Designing a minibinder for a Sphaerotilaceae nuclear transport factor 2 family protein

Target sequence: MNRIRTVAATSMVALIMGASMQSNAAAESTKDQVWAAELAFARTMAERDLKGFSGFVAEEAIFFAGTDVLRGRSRVVEGWSKYFVDSEAPFSWEPDQVEVLESGTLALSTGPVRDKQGSVVARFNSVWRLEAGGQWRVVFDKGSPPSPGPQR

Starting binder: MDFREEIRAEMDEFEEEMTEEENEIFEELMENLEWILEGGDLDNPRMRQDIRDLLELFRQIMERARRERR

A model of the two together, with the target as the first chain:
């Protein structure tokens, strides 16, 4: 039934403003920035780049992994390191929705998580914060399954 | 009162404003916020601000969805 009600029926907000002019100080869509950050974050998994992964994680981030709570960048990186061991990534993800707080300083990104066979096995929920240096980092992360089924 | 109680009161207010359909859509997000409140370092002012901002973002999403249905 979720297909009937697309609450995230994203209007195609004008996202073609990527070619900026200096004098217009192109207001690159904050939504586009977060979308790009999520894609780059997911690419670190595909590229087996744990150092790159760490760079997207806020210092005080909280990642929820089933019943585990990983608090802080060091704990998150340690807990996720197992997913970077093999030459093939154990899962992939991509955003299909991004919502940005009006102030432009916080955003929610969500989308499907797929296993090696391409099957959707969960949905992720990432909360991004714009850091003082201008980069986006994840402050809260939870992978939610498409159904409330087995979470053991 | 304390921060946890403040946020719970705001969450309750938000849920009271929602229709049954909206409650179903936001159910997982509100559960995630509950988990953050239980497990987060609420003495950290950055964490507290992130939680406030997240709840504000949820309100924003709901208002946008309502506007688009009109």

Every structure and binding outcome here is a computer prediction, not a measurement.

1. The binder's I51, in helix 3, just grazes the target's F140. How does I51→Y affect the bound state? Prediction: it is essentially unaltered. Tyrosine rests against F140, but the added contact brings no clear benefit. Only improvements are carried forward, so the starting design remains the running best.

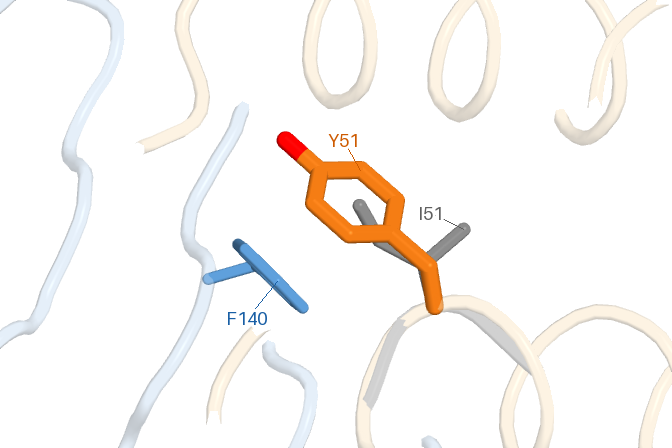
I51→Y beside F140, with the old side chain gray, the new one orange and the target blue. The close-ups each come from a single predicted structure, whose polar contacts are dashed; the discussion ignores those that don't recur across predictions.

2. Binder E15, in helix 1, has no steady contact; W35, in helix 2, lies against target F64; and Q60 hydrogen-bonds to the target backbone at V100 and E102. Do E15→R, W35→E and Q60→E make a stronger, weaker or unchanged binder? Prediction: much weaker. No reliable binding arrangement emerges. E60 might be repelled by target E102, though no mutation is tested alone.

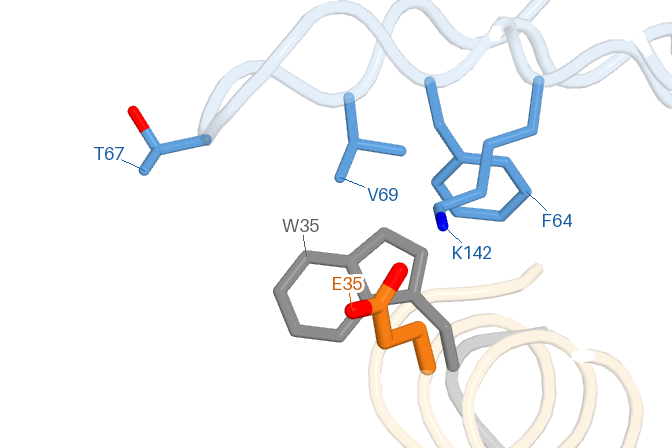
W35→E, overlaid on the earlier pose, near target F64, V69 and K142.

3. Binder W35 touches target F64, G39's backbone hydrogen-bonds to target R71, and L57 nestles among target E99, V100, L101, A107 and L108. With W35→V, G39→E and L57→Y, does the variant bind better or worse than the running best? Prediction: far worse. The binder cannot be placed with confidence. Tyrosine may be too bulky for leucine's niche.

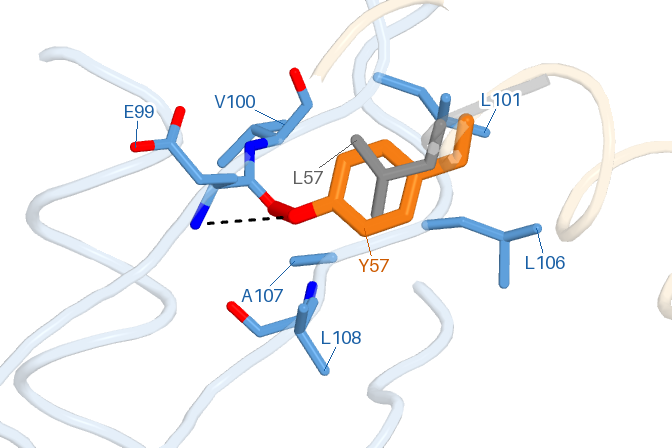
L57→Y among target E99, V100, L101, A107 and L108.

4. In helix 3, D53 leans on target L101 and L106, L57 fills its niche, and E68 has no lasting contact. After D53→L, L57→Y and E68→M, how well does this binder bind? Prediction: probably far less well. The pose is again uncertain. Y57 recurs, adding to the suspicion of crowding without proving it.

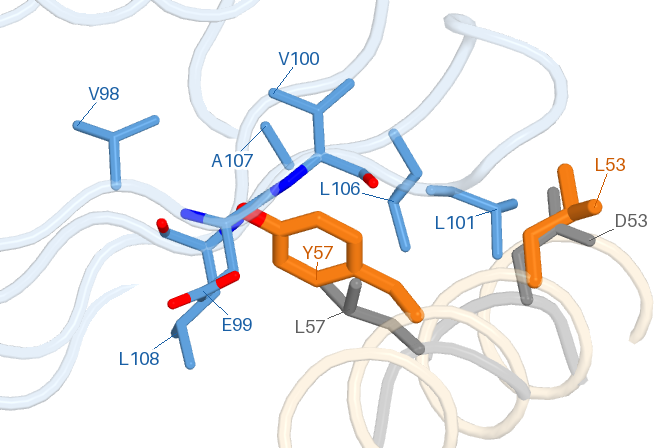
L57→Y and D53→L, overlaid on the earlier pose, near target L101, L106 and L108.

5. Binder E28 hydrogen-bonds to target S144, L54 meets target L106, V127 and F140, and E68 makes no steady contact. Does the variant with E28→M, L54→Q and E68→D hold on more tightly? Prediction: seemingly not; its grip loosens greatly. No convincing complex forms. Methionine cannot readily replace the hydrogen bond, and polar glutamine probably suits the greasy patch poorly.

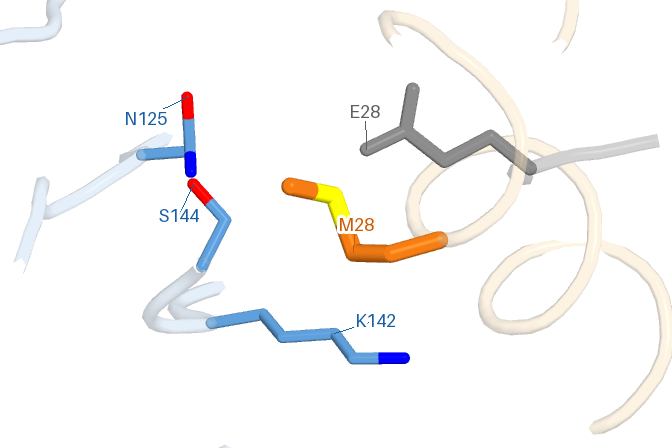
E28→M near target N125, K142 and S144.

6. In helix 2, N32 hydrogen-bonds to target K142, and I36 contacts target F64 and F140. What do N32→I and I36→L do to the bound state? Prediction: they stabilise it, giving a new running best. I32 gives up the hydrogen bond but sits against target N125 and K142, while L36 keeps both phenylalanines. Better nonpolar packing is a plausible cause, from either mutation or both.

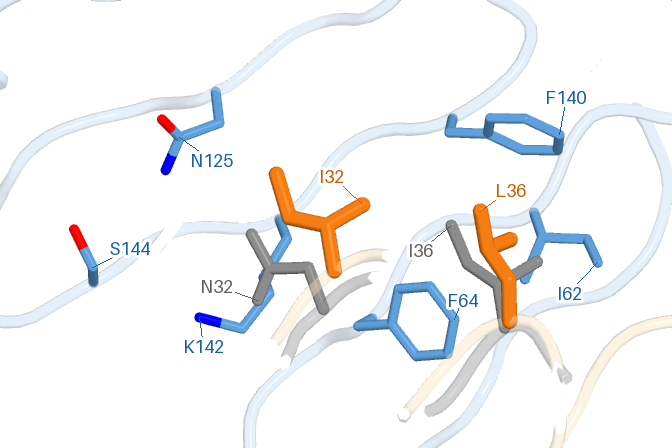
N32→I and I36→L near target F64, N125, F140 and K142.

7. Binder E31 forms a salt bridge with target K142, and D53 touches target L101. Where do E31→D and D53→W belong: stronger, weaker or no change? Prediction: much weaker. The binder shifts, neither new residue holds a contact, and R46 leaves target R129. The large tryptophan may not fit where aspartate did.

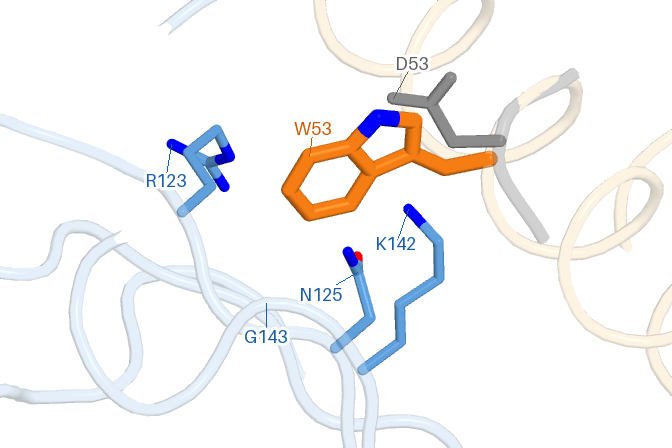
D53→W near target R123, N125 and K142, with the old binder overlaid on the new pose.

8. Binder I32 rests on target N125 and K142, and D53 on target L101. Does the binder attach better or worse with I32→E and D53→E? Prediction: far worse. No dependable pose is found. Burying a charge at 32 may cost more than the nearby lysine repays, though E53 could contribute.

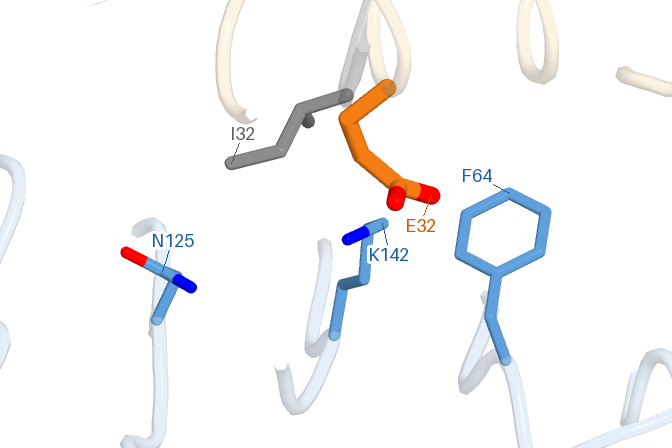
I32→E, overlaid on the earlier pose, near target F64, N125 and K142.

9. Binder E31 pairs with target K142, while R46 pairs with target E60 and lies near the like-charged R129. How well does the binder bind after E31→M and R46→G? Prediction: probably much less well. Its placement becomes uncertain. Neither new residue can form a salt bridge, and glycine may also loosen helix 3.

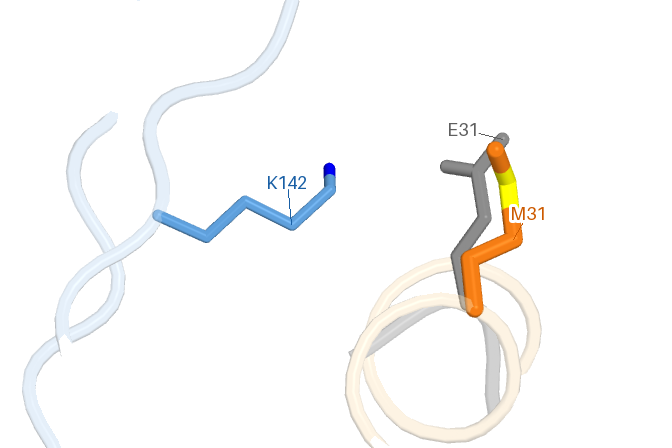
E31→M, overlaid on the earlier pose, beside target K142.

10. Binder L29, in helix 2, sits against target L108. Does L29→I tighten the hold? Prediction: seemingly yes, and this becomes the running best. Isoleucine keeps L108 while the pose shifts: I32 moves from target N125 onto F64 and F140, L36 leaves F64, and E28 gains a salt bridge with target K142. The differently branched side chain appears to seat the helix more favorably.

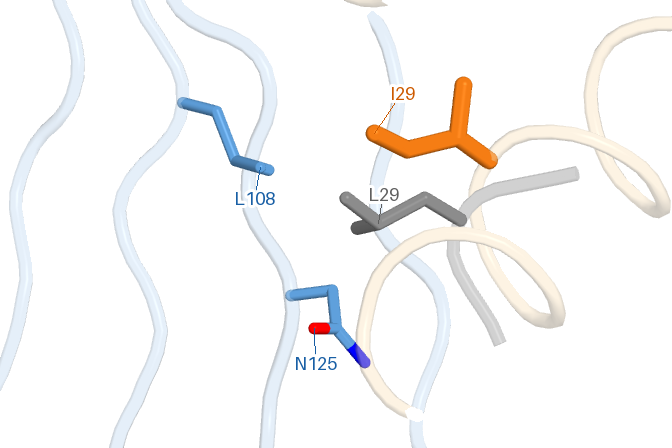
L29→I near target L108 and N125.

11. Binder E28 touches target N125, S144 and K142, L36 touches target F140, and L54 occupies the L106, V127 and F140 patch. How do E28→D, L36→E and L54→D affect the bound state? Prediction: it is severely destabilised. No trustworthy pose remains. The likeliest reason is that charges replace leucines on a hydrophobic surface.

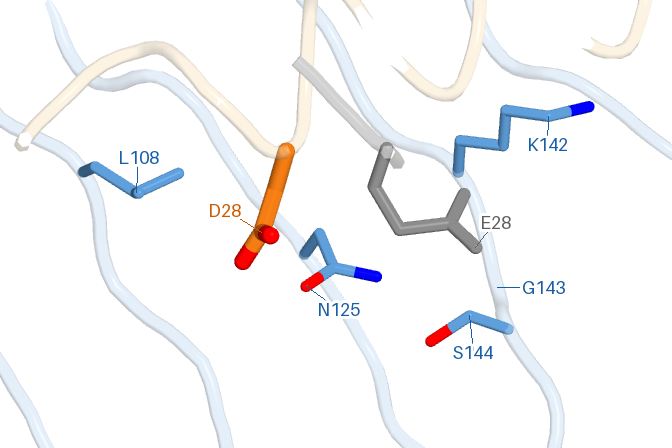
E28→D near target N125, K142 and S144.

12. Binder E28 pairs with target K142, L57 sits beside target L101 and L108, and Q60 bonds to the target backbone. Are E28→S, L57→G and Q60→M strengthening, weakening or neutral? Prediction: strongly weakening. The binder finds no clear position. Glycine would leave the niche empty, and methionine lacks glutamine's hydrogen-bonding amide; either could matter.

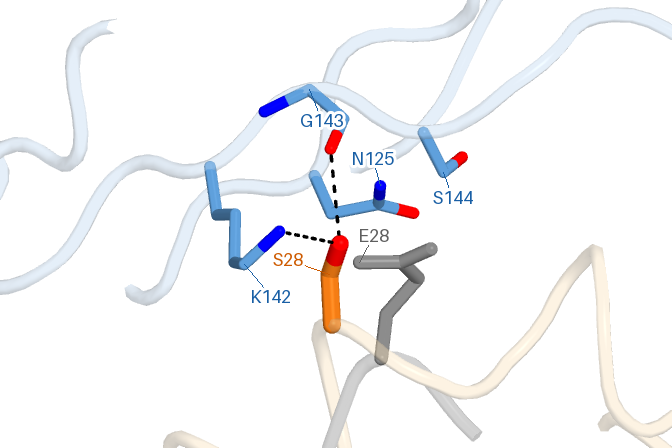
E28→S near target N125, K142 and S144.

13. Binder E31 still pairs with target K142. With E31→D alone, does the variant bind better or worse than the running best? Prediction: neither; binding looks about equal, so E31 stays. The shorter acid keeps the salt bridge. This points toward W53 as the trouble in variant 7, although that variant had a different parent.

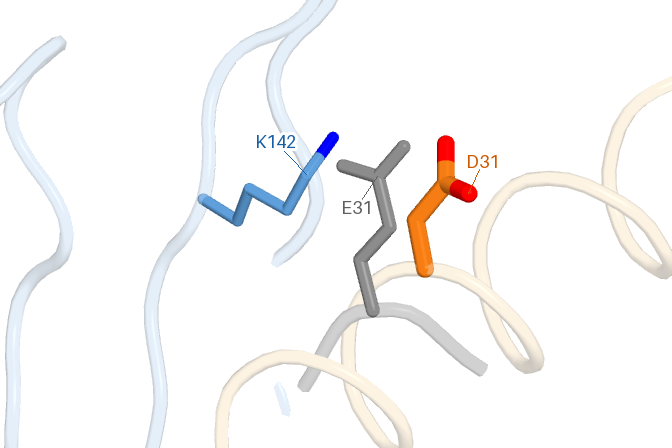
E31→D beside target K142.

14. Starting from the same salt bridge, how well does the binder bind after E31→V? Prediction: probably less well. Valine touches target K142 but cannot pair with its charge, and I32 loses target F64 and F140, even as L36 regains F64. Together with variant 13, this suggests that charge matters more than length here.

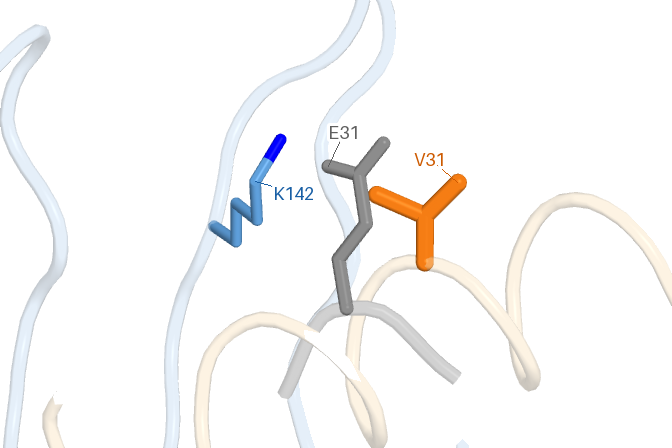
E31→V beside target K142.

15. In helix 2, I25 brushes target Q97, E31 pairs with target K142, and G39's backbone bonds to target R71. Does the variant with I25→P, E31→D and G39→V grip more tightly? Prediction: seemingly yes; all three enter the running best. V39 keeps the backbone bond and reaches target V69, D31 keeps the salt bridge, and P25 has no steady contact. Since D31 alone is neutral, valine's added packing or proline's rigidity probably helps.

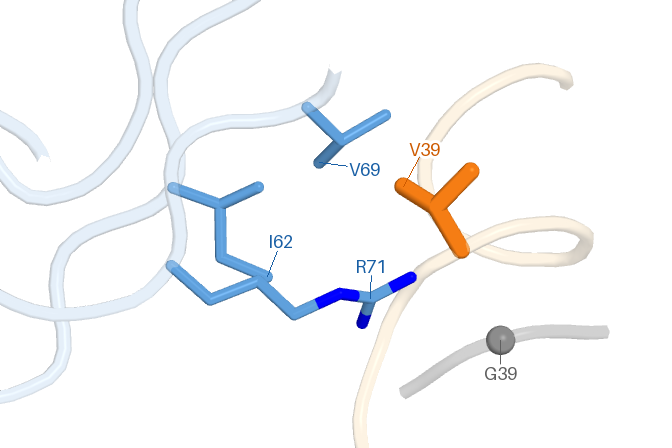
G39→V near target I62, V69 and R71.

16. Binder E28 now hydrogen-bonds to target S144. What does E28→D do to the bound state? Prediction: it is about unaltered, and E28 stays. Aspartate bonds to both S144 and N125, so this polar spot seems to accept either acid.

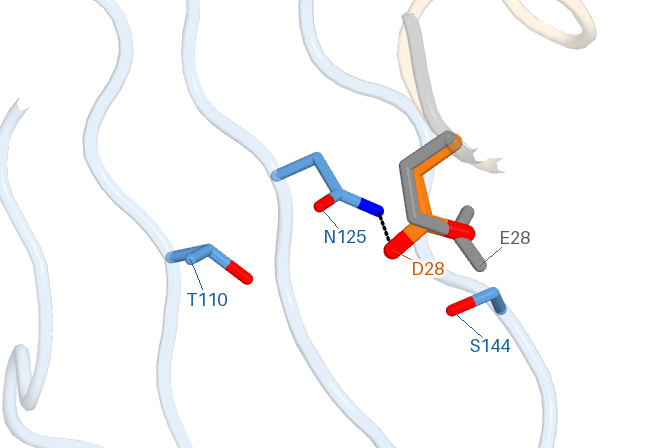
E28→D near target T110, N125 and S144.

17. Binder E22, in a loop, has no steady contact; W35 spreads over target I62, F63, F64 and K142; and E56 touches target L101. Do E22→P, W35→D and E56→A give a stronger, weaker or unchanged binder? Prediction: stronger, making a new running best. D35 keeps F64 and forms a salt bridge with K142, A56 keeps L101, and P25 now reaches target L108. P22 makes no steady contact but may stiffen the loop. The credit cannot be divided, but tryptophan at 35 appears dispensable.

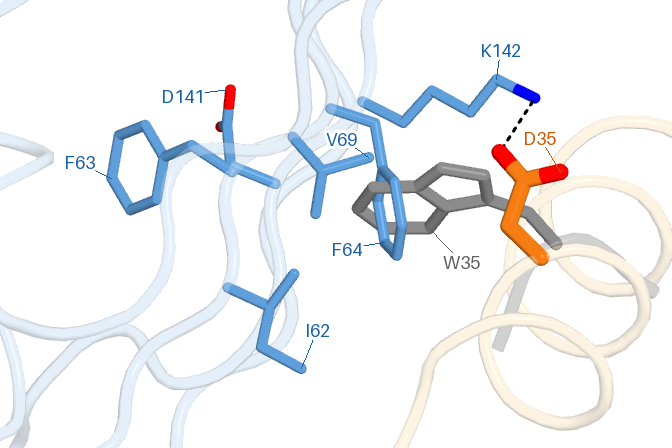
W35→D near target I62, F63, F64 and K142.

18. Binder P25 touches target L108, D35 meets target F64 and K142, and V39 lies against target F64, V69 and R71. With P25→I, D35→W and V39→G, all returns to starting residues, does the variant bind better or worse than the running best? Prediction: worse. I25 keeps L108 and W35 covers target I62, F64, V69 and R71, but G39 retains only its backbone bond. The ring apparently does not compensate for losing aspartate's salt bridge, valine's packing and proline's rigidity together.

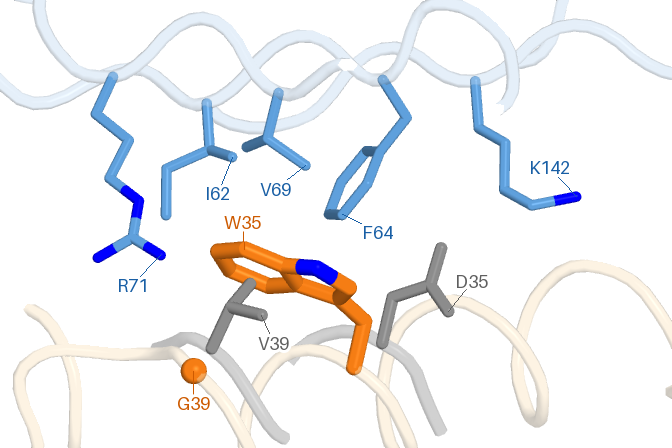
D35→W and V39→G near target F64, V69, R71 and K142.

The overall best is variant 17, with a confidently modelled interface and far better predicted binding than the start. It carries E22→P, I25→P, L29→I, E31→D, N32→I, W35→D, I36→L, G39→V and E56→A.

Final binder: MDFREEIRAEMDEFEEEMTEEPNEPFEEIMDILEDLLEVGDLDNPRMRQDIRDLLALFRQIMERARRERR

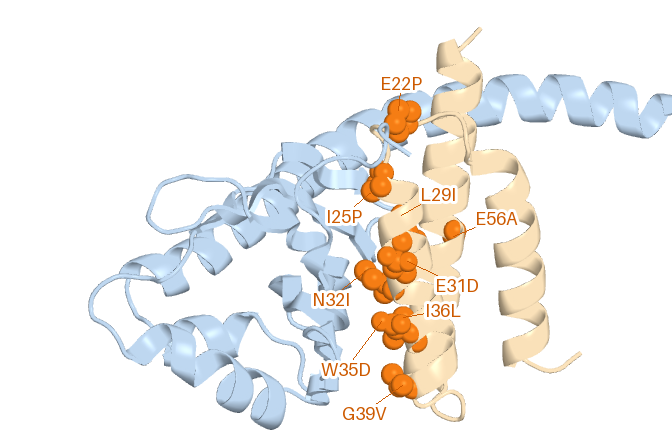
The final complex, with the target pale blue, the binder pale orange and the side chains changed from the start as orange spheres.

The predictions favor a binder that lays medium-sized hydrophobic side chains across this target's strands. In binder helix 2, that means I29 on target L108, I32 and L36 around target F140, and V39 on target F64 and V69. In helix 3, it means M47 on target I62 and F140, L54 on target L106 and V127, and L57 between target L101 and L108. Of these, only I29 has its benefit shown in isolation.

Around that core, the favored design offers acids at 31 and 35 near target K142, and either acid at 28 near target N125 and S144. Binder D50 pairs with target R129, R64 pairs with target E99, and Q60 bonds to the target backbone. Prolines at 22 and 25 arrive with predicted gains, though never alone.

The predictions argue against swapping the acid at 31 for a nonpolar residue. More tentatively, since these mutations come in combinations, they disfavor charges at 32 and 36, polar residues at 54, tyrosine or glycine at 57, tryptophan at 53, and giving up the amide at 60.